# Side-chain replacements in a minibinder against bacterial alkylhydroperoxidase

A tyrosine stands out on one helix of bacterial alkylhydroperoxidase, offering its ring to a binder, with hydrophobic residues to one side and basic residues to the other. Our starting point is a 72-residue helical minibinder modelled over this site. None of these binders has been made or tested, so every structure and binding effect is a prediction.

Target sequence: MSYISKIDLSTAPQEVRAAVDNHLAQGYQLTNEKLTLLHNVTAFHTLEESSYELDRELQRLIGKRAADFYEYAISLQNDCLVCSAYFSRLLEKNHIDFATFDFTDDERLLIEYGRAIARDPKHVPEDLMRLMQQTFTEEQLVVITTMGVFMIANNYFNDILNVDPAPVQE

Starting binder: GYSERLLRAIDRAARAFYASEARSGGPDSERAARRLRTFDVNDPADIDRFFDDLEDYAARNGMRSLFRFLDQ

In silico complex, binder last:
């Protein structure tokens, strides 16, 4: 049972309804997390919508495929069985042999980084950090790290408030 | 084949996904409603179709947005 009720869009203030309308118009969908955040539009913009901006910037800096693999690696640390099945199927469809890892060196490094920060951000191996510094510019590393932190923060928000992952009604 | 635990996770994720799509009013809402009514996790064709629909969703919304639907 969630500690915070989902906002009722039928009685919500116009500021909230406008934020929802804009979000849907961009092609996004509502989730229980979004309806929980929407008790305050600033919280919703800051934690949820800013992550879409970060994702676009990440894709611009390192490419879409590398960004997707990095974000996927973070998702795996959240015990996402269906995420793993989805990714495995996607690799198979693209003729990537699961056993041989057809990743670039940069992609392998990003996958390791995503898993490490999601598992234990206080104890990321020193040699991994050195490889990250050698591979990515400071600008890239900041955006990579910020995007990962936002994904982890969304997980913390849901865990702390016991937000139900089930689909939203409105 | 998929383990029993994974099949239950897929069933929950697919129902959540199709219900959300059906209520969105987007271009796929009617199709999602039909797929929600008929989804059978024990039918491999339904699982394949679900994952194809997820690929379409990811094209619109990015891969990270799949997380909350798929985390069961």
């Amino acid at each position: 049972m969630s500690y915070i009720s989902k906002i009722d869009l039928s009685t919500a203030p116009q500021e909230v309804r406008a934020a929802v309308d804009n979000h849907l118009a961009q092609g996004y969908q509502l989730t229980n997390e979004k309806l929980t955040l929407l008790h305050n539009v600033t919280a919703f913009h800051t934690l949820e919508e800013s992550s879409y901006e970060l994702d676009r910037e990440l894709q611009r800096l390192i490419g879409k495929r590398a960004a997707d693999f990095y974000e996927y690696a973070i998702s795996l640390q959240n015990d996402c069985l269906v995420c793993s099945a989805y990714f495995s199927r996607l690799l198979e469809k693209n003729h990537i042999d699961f056993a041989t890892f057809d990743f670039t060196d940069d992609e392998r490094l990003l996958i390791e980084y995503g898993r490490a920060i999601a598992r234990d951000p206080k104890h990321v191996p020193e040699d991994l950090m050195r490889l990250m510094q050698q591979t990515f510019t400071e600008e890239q590393l900041v955006v990579i790290t910020t995007m990962g932190v936002f994904m982890i923060a969304n997980n913390y928000f849901n865990d702390i408030l016991n937000v139900d992952p089930a689909p939203v009604q409105e | 084949g998929y383990s029993e635990r994974l099949l239950r996770a897929i069933d929950r994720a697919a129902r959540a996904f199709y219900a959300s799509e059906a209520r969105s009013g987007g271009p796929d809402s009617e199709r999602a409603a039909r797929r929600l009514r008929t989804f059978d996790v024990n039918d491999p064709a339904d699982i394949d179709r679900f994952f194809d629909d997820l690929e379409d969703y990811a094209a619109r919304n990015g891969m990270r947005s799949l997380f909350r639907f798929l985390d069961q």

The tyrosine is target Y86, and binder F51, L54 and L66 gather around it. Binder helix 3 faces target R89 and K93, helix 1 runs from target L81 toward Q29, and helix 4 lies against target Y52, S75 and C83. Each design is built on the best one so far, the current lead, and compared with it.

## R23->T/Y57->H

This design ranks lower than the starting binder. In the lead, R23 hydrogen-bonds to target Q169 and Y57 rests against target Q29. Both new side chains are smaller and may fall short of these partners, but the variant has no reliable pose in which to check.

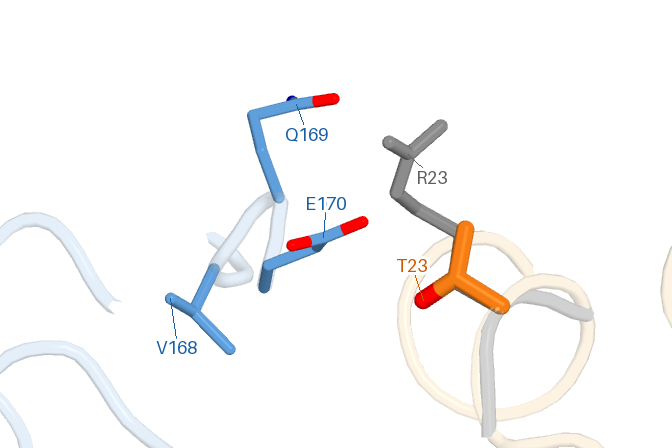
R23->T, overlaid on the earlier pose near target Q169, with the old side chain gray, the new one orange and target residues blue. Each close-up shows one of several predicted models, with close polar atoms joined by dashes; a bond that most other predictions lack is treated as absent in the text.

## I10->Y/D71->Q

Predicted affinity falls with this pair. Binder I10 only grazes target V82, while D71 in helix 4 sits against target C80. Both replacements add bulk, so crowding is possible, although the variant's placement is too uncertain to show it.

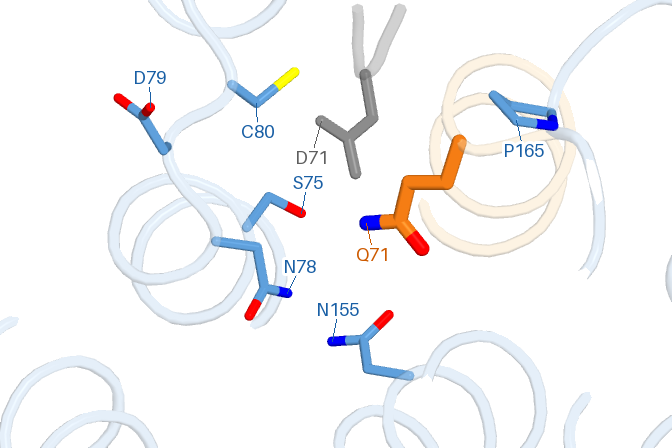
D71->Q, overlaid on the earlier pose among target N78, D79 and C80.

## D48->N/D52->Q

Exchanging these acids for amides is predicted to be damaging. In helix 3, D48 forms a salt bridge with target R89, and D52 with both R89 and K93. Amides can hydrogen-bond but carry no charge, so lost attraction to this basic patch is the likely cause, though no dependable pose confirms it.

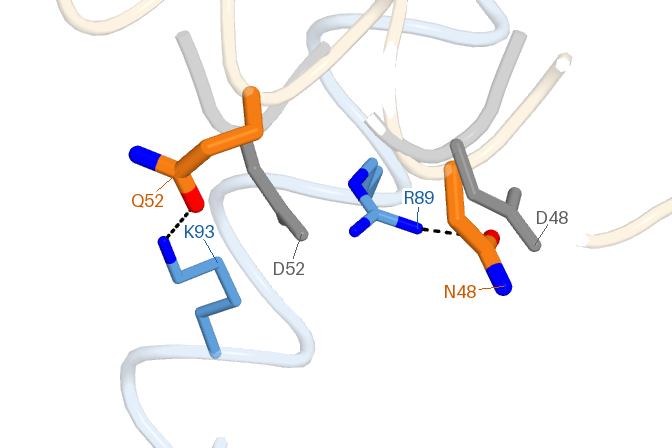
D48->N and D52->Q beside target R89 and K93.

## F67->M/R68->N

This design outperforms the starting binder in silico by a wide margin and becomes the current lead. Where F67 touches target S75, the flexible M67 also reaches C83 and Y86. R68 only brushes target E33 and N158, whereas the shorter N68 hydrogen-bonds to target E48 and N154.

Elsewhere, binder Y57 and S65 settle against target Y28, and Y57 bonds to the backbone of target Q29. Helix 4 seems to fit more closely, but the gain cannot be assigned to either replacement alone.

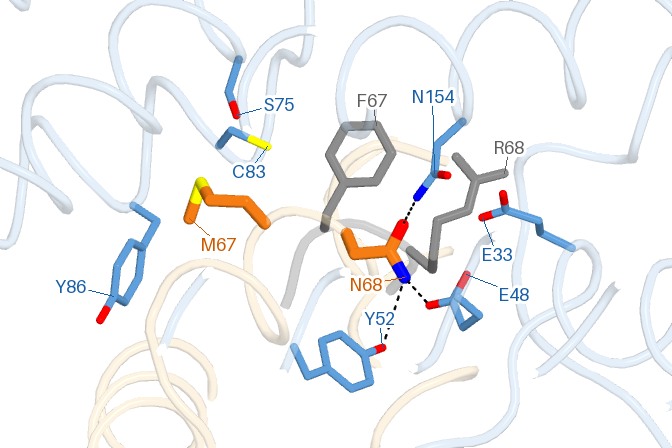
F67->M and R68->N near target E48, S75, C83, Y86 and N154, with the old binder overlaid on the new pose.

## R5->E/Q72->M

Predicted affinity rises, and both replacements are carried forward. In helix 1, E5 leans on target L81 just as R5 does. At the binder's tail, Q72 contacts target P165, while M72 merely skims A166.

These local changes do not explain the gain. It may come from binder R64, which acquires a backbone hydrogen bond with target D55 and a hydrogen bond to N154, even as binder A13 leaves target V82 and M67 leaves target Y86.

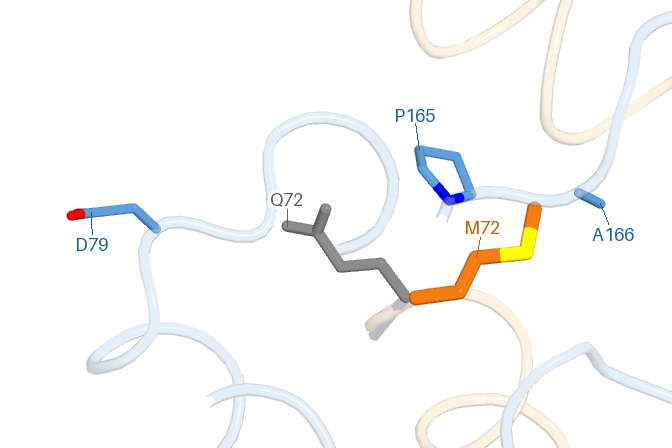
Q72->M beside target D79, P165 and A166.

## R15->K/S20->E

The pair is predicted to be strongly deleterious. Binder R15 has only marginal contact with target Q169, but S20 nestles against a target loop, hydrogen-bonding to Q29 and the backbone of L30. A longer, charged glutamate probably cannot reproduce this close fit. The variant has no trustworthy pose.

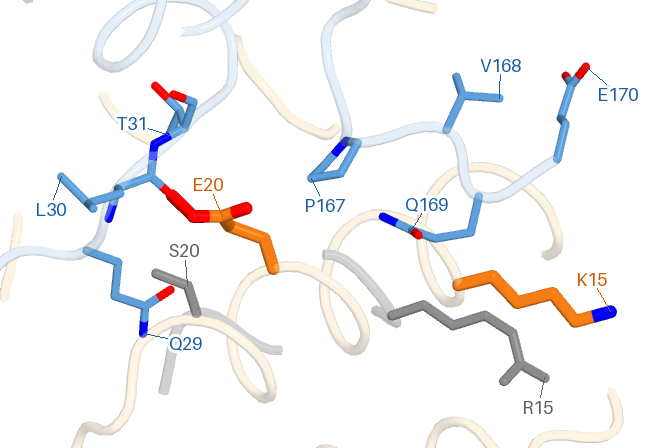
R15->K and S20->E with target Q29, L30 and Q169.

## S20->Y/L36->T

This design ranks far lower than the current lead and cannot be placed with confidence. Tyrosine retains a hydroxyl but holds it much farther out than serine, probably beyond where target Q29 and L30 can use it. Binder L36 in helix 2 makes no consistent target contact, so any effect there may act through the binder's own fold.

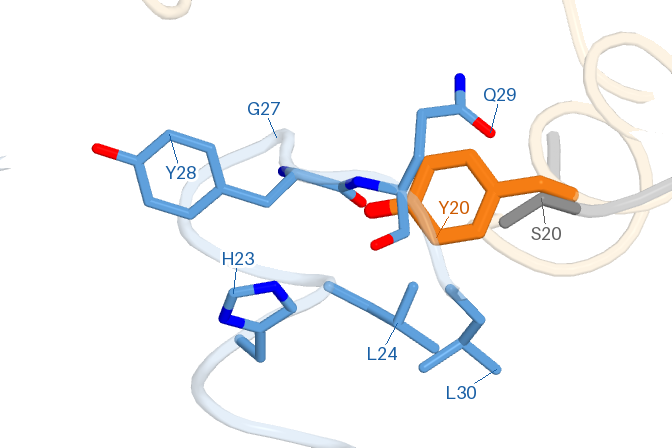
S20->Y, overlaid on the earlier pose near target L24, Y28, Q29 and L30.

## M67->D/D71->R

Here predicted affinity falls sharply. M67 lies against target S75 and C83, whereas D67 hardly reaches S75 or N155. D71 hydrogen-bonds to target N78 and touches C80, but R71 makes only glancing contacts in that area.

The binder shifts, and although R64 gains a salt bridge with target E48, S20 and N61 lose their hydrogen bonds to target Q29 and G27. Putting a charge in methionine's largely nonpolar niche plausibly contributes.

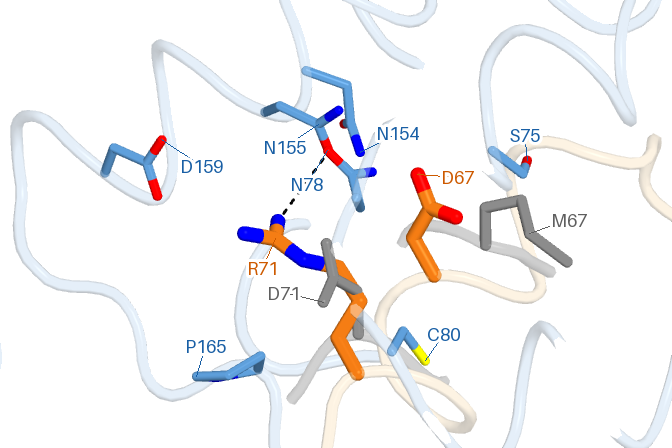
M67->D and D71->R near target S75, N78, C80 and N155, with the old binder overlaid on the new pose.

## R64->W/D71->N

These replacements are predicted to be advantageous, and the design becomes the current lead. R64 lies among target S51, Y52, D55, M147 and M151. W64 keeps those neighbors, along with the hydrogen bond to target S51 and the backbone bond with target E71. It gives up the bonds to D55 and N154, resting against N154 instead.

Binder N71 stays beside target N78 but lacks the aspartate's hydrogen bond and its contact with C80. A broad indole may suit a pocket lined with tyrosine and methionines, though removing the charge at position 71 could also matter.

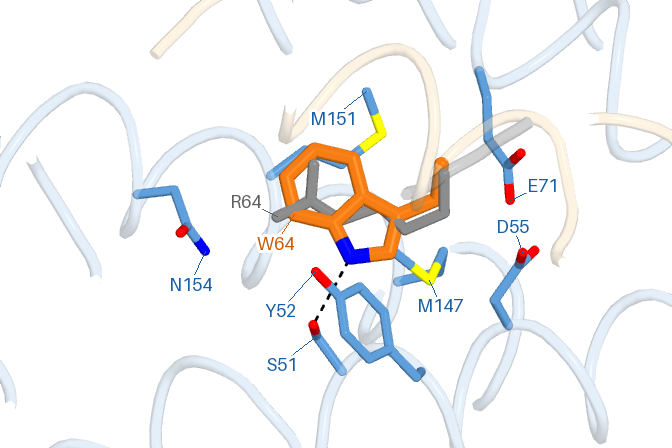
R64->W among target S51, Y52, D55, M147, M151 and N154.

## A9->S/E55->L

The design substantially underperforms the lead in silico. Binder position 9 scarcely meets target V82 as either alanine or serine. L55 preserves the packing of E55 against target Y86 and L90 and touches K93, but cannot form its salt bridges with R89 and K93. Binder N61 also loses its hold on target G27 and Y28, while Y57 picks up a bond to the G27 backbone. As with D48->N/D52->Q, the result suggests that helix 3 needs its negative charge.

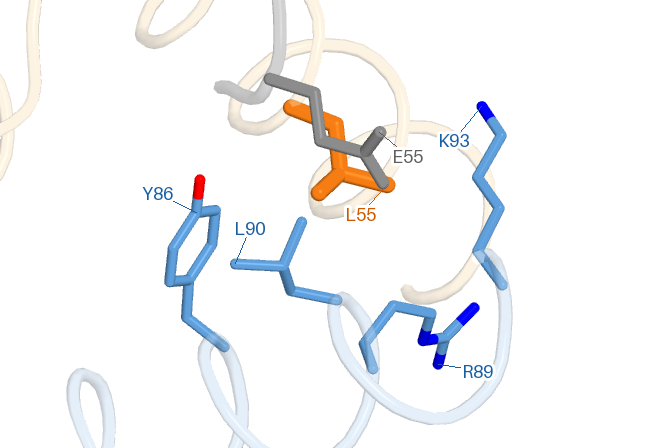
E55->L facing target Y86, R89, L90 and K93.

## M63->H/M72->Y

This combination ranks lower than the lead. M63 contacts target D68 and F87, and the more polar H63 keeps only D68. The binder's tail moves from target E33 to lay Y72 against I74, S75, N78 and M151.

Binder E21 and Y57 gain hydrogen bonds to target Q29 and G27, while N61 loses its own bond to G27 and its packing with Y28. The new contacts apparently do not repay what is lost.

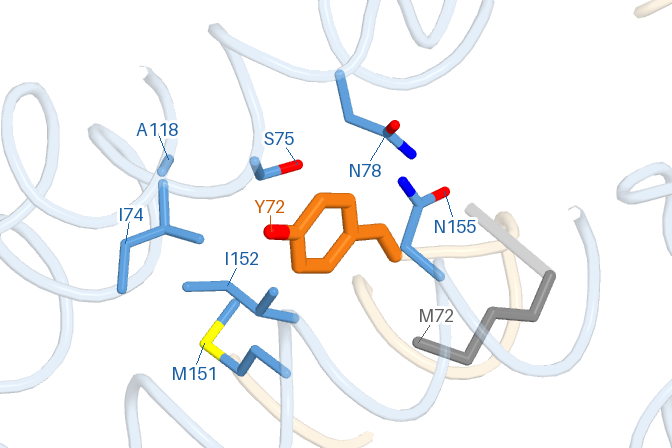
M72->Y near target I74, S75, N78 and M151, with the old binder overlaid on the new pose.

## A58->F/M67->Y

Introducing these aromatics is predicted to be highly damaging. A58 is only just in reach of target K64 and Y86, whereas F58 presses on target D68. Y67 keeps target S75, meets M151 and hydrogen-bonds to N78 and N155, but abandons methionine's contacts with C83 and F87.

Binder E55 also loses its salt bridge to target R89, and R23 and S24 lift off target L24. The rings may be too bulky to let the neighboring helices sit as before.

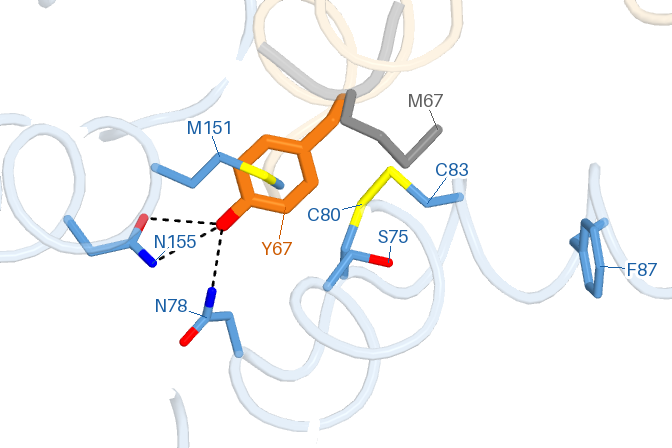
M67->Y among target S75, N78, C83, F87, M151 and N155.

## A9->V/R23->Q

Predicted affinity falls relative to the lead. V9 makes fuller contact than alanine, meeting target L81 and V82. Farther along helix 1, R23 rests on target L24, but Q23 only grazes K6, N32 and L35. The pose shifts, and at target Q29 a new bond from binder E21 accompanies the loss of the S20 bond and F17 packing. A closer fit at one end of the helix may come at the other's expense.

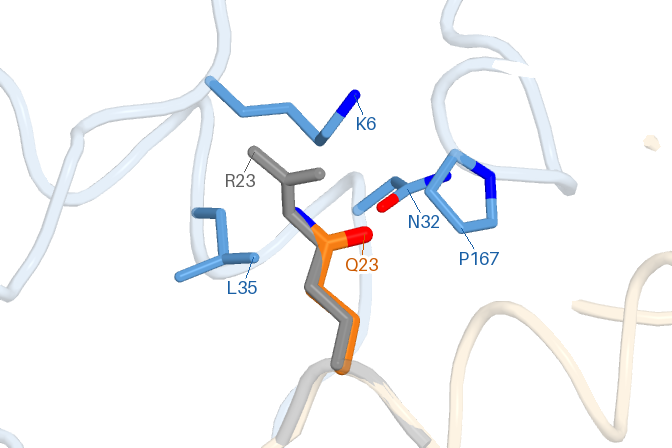
R23->Q near target K6, N32 and L35, with the old binder overlaid on the new pose.

## E21->V/M72->Q

This design underperforms in silico. Binder position 21 remains at the fringe of target Q29, while restoring Q72 trades packing against target E33 for faint contact with D164 and A166. Binder M67 regains target Y86, but F17 slips from target Q29, and R23 and S24 from L24. That loosening of helix 1 may explain the result.

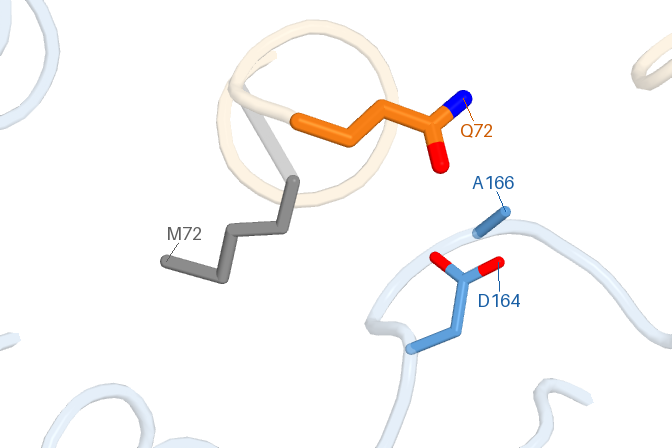
M72->Q near target D164 and A166, with the old binder overlaid on the new pose.

## I10->N/S20->A

The pair ranks far lower, and the lead stands. Alanine is small enough for the S20 site but lacks serine's hydroxyl for bonding to target Q29 and L30. Binder I10 hardly contacts target V82, so a polar asparagine there might instead disturb the binder's own packing. With no reliable pose, both explanations remain inferences.

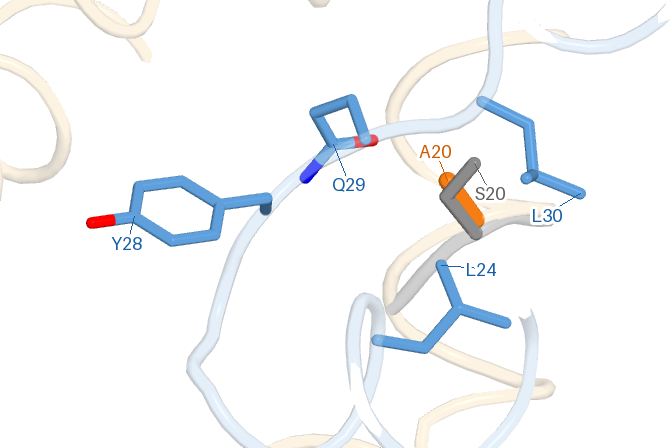
S20->A, overlaid on the earlier pose beside target L24, Y28, Q29 and L30.

## The resulting design

The best design overall carries R5->E/R64->W/F67->M/R68->N/D71->N/Q72->M. It ranks far higher than the starting binder, and its interface is predicted with confidence.

Final binder: GYSEELLRAIDRAARAFYASEARSGGPDSERAARRLRTFDVNDPADIDRFFDDLEDYAARNGMWSLMNFLNM

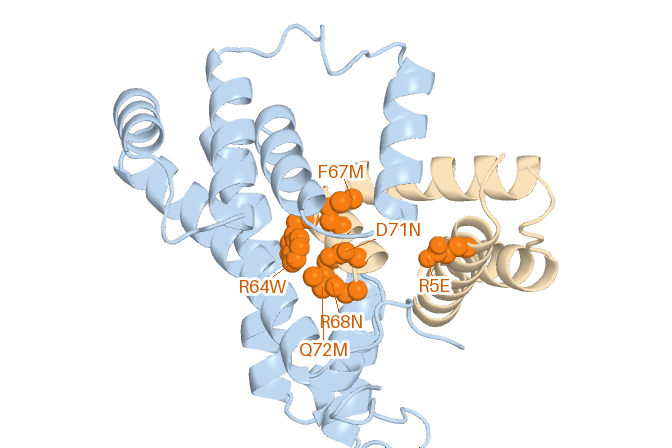
The whole final complex, with the target pale blue, the binder pale orange and side chains that differ from the start as orange spheres.

## What this target wants from a binder

On helix 4, the predictions favor uncharged side chains matched to their pockets: a broad W64 against target Y52, M147 and M151, a flexible M67 against S75, C83 and F87, and a short polar N68, which ends up bonded to target E48 and Y52. Each arrives with a second replacement, so their individual contributions are unresolved.

On helix 3, they favor acidic D48, D52 and E55 opposite target R89 and K93, with hydrophobic F51 and L54 covering Y86. On helix 1, they favor the small hydroxyl-bearing S20 at target Q29 and L30, with R23 retained beside target L24.

Judging from paired replacements, the changes to avoid are neutralizing the helix 3 acids, enlarging S20 or removing its hydroxyl, and placing an acid or an aromatic ring at binder position 67.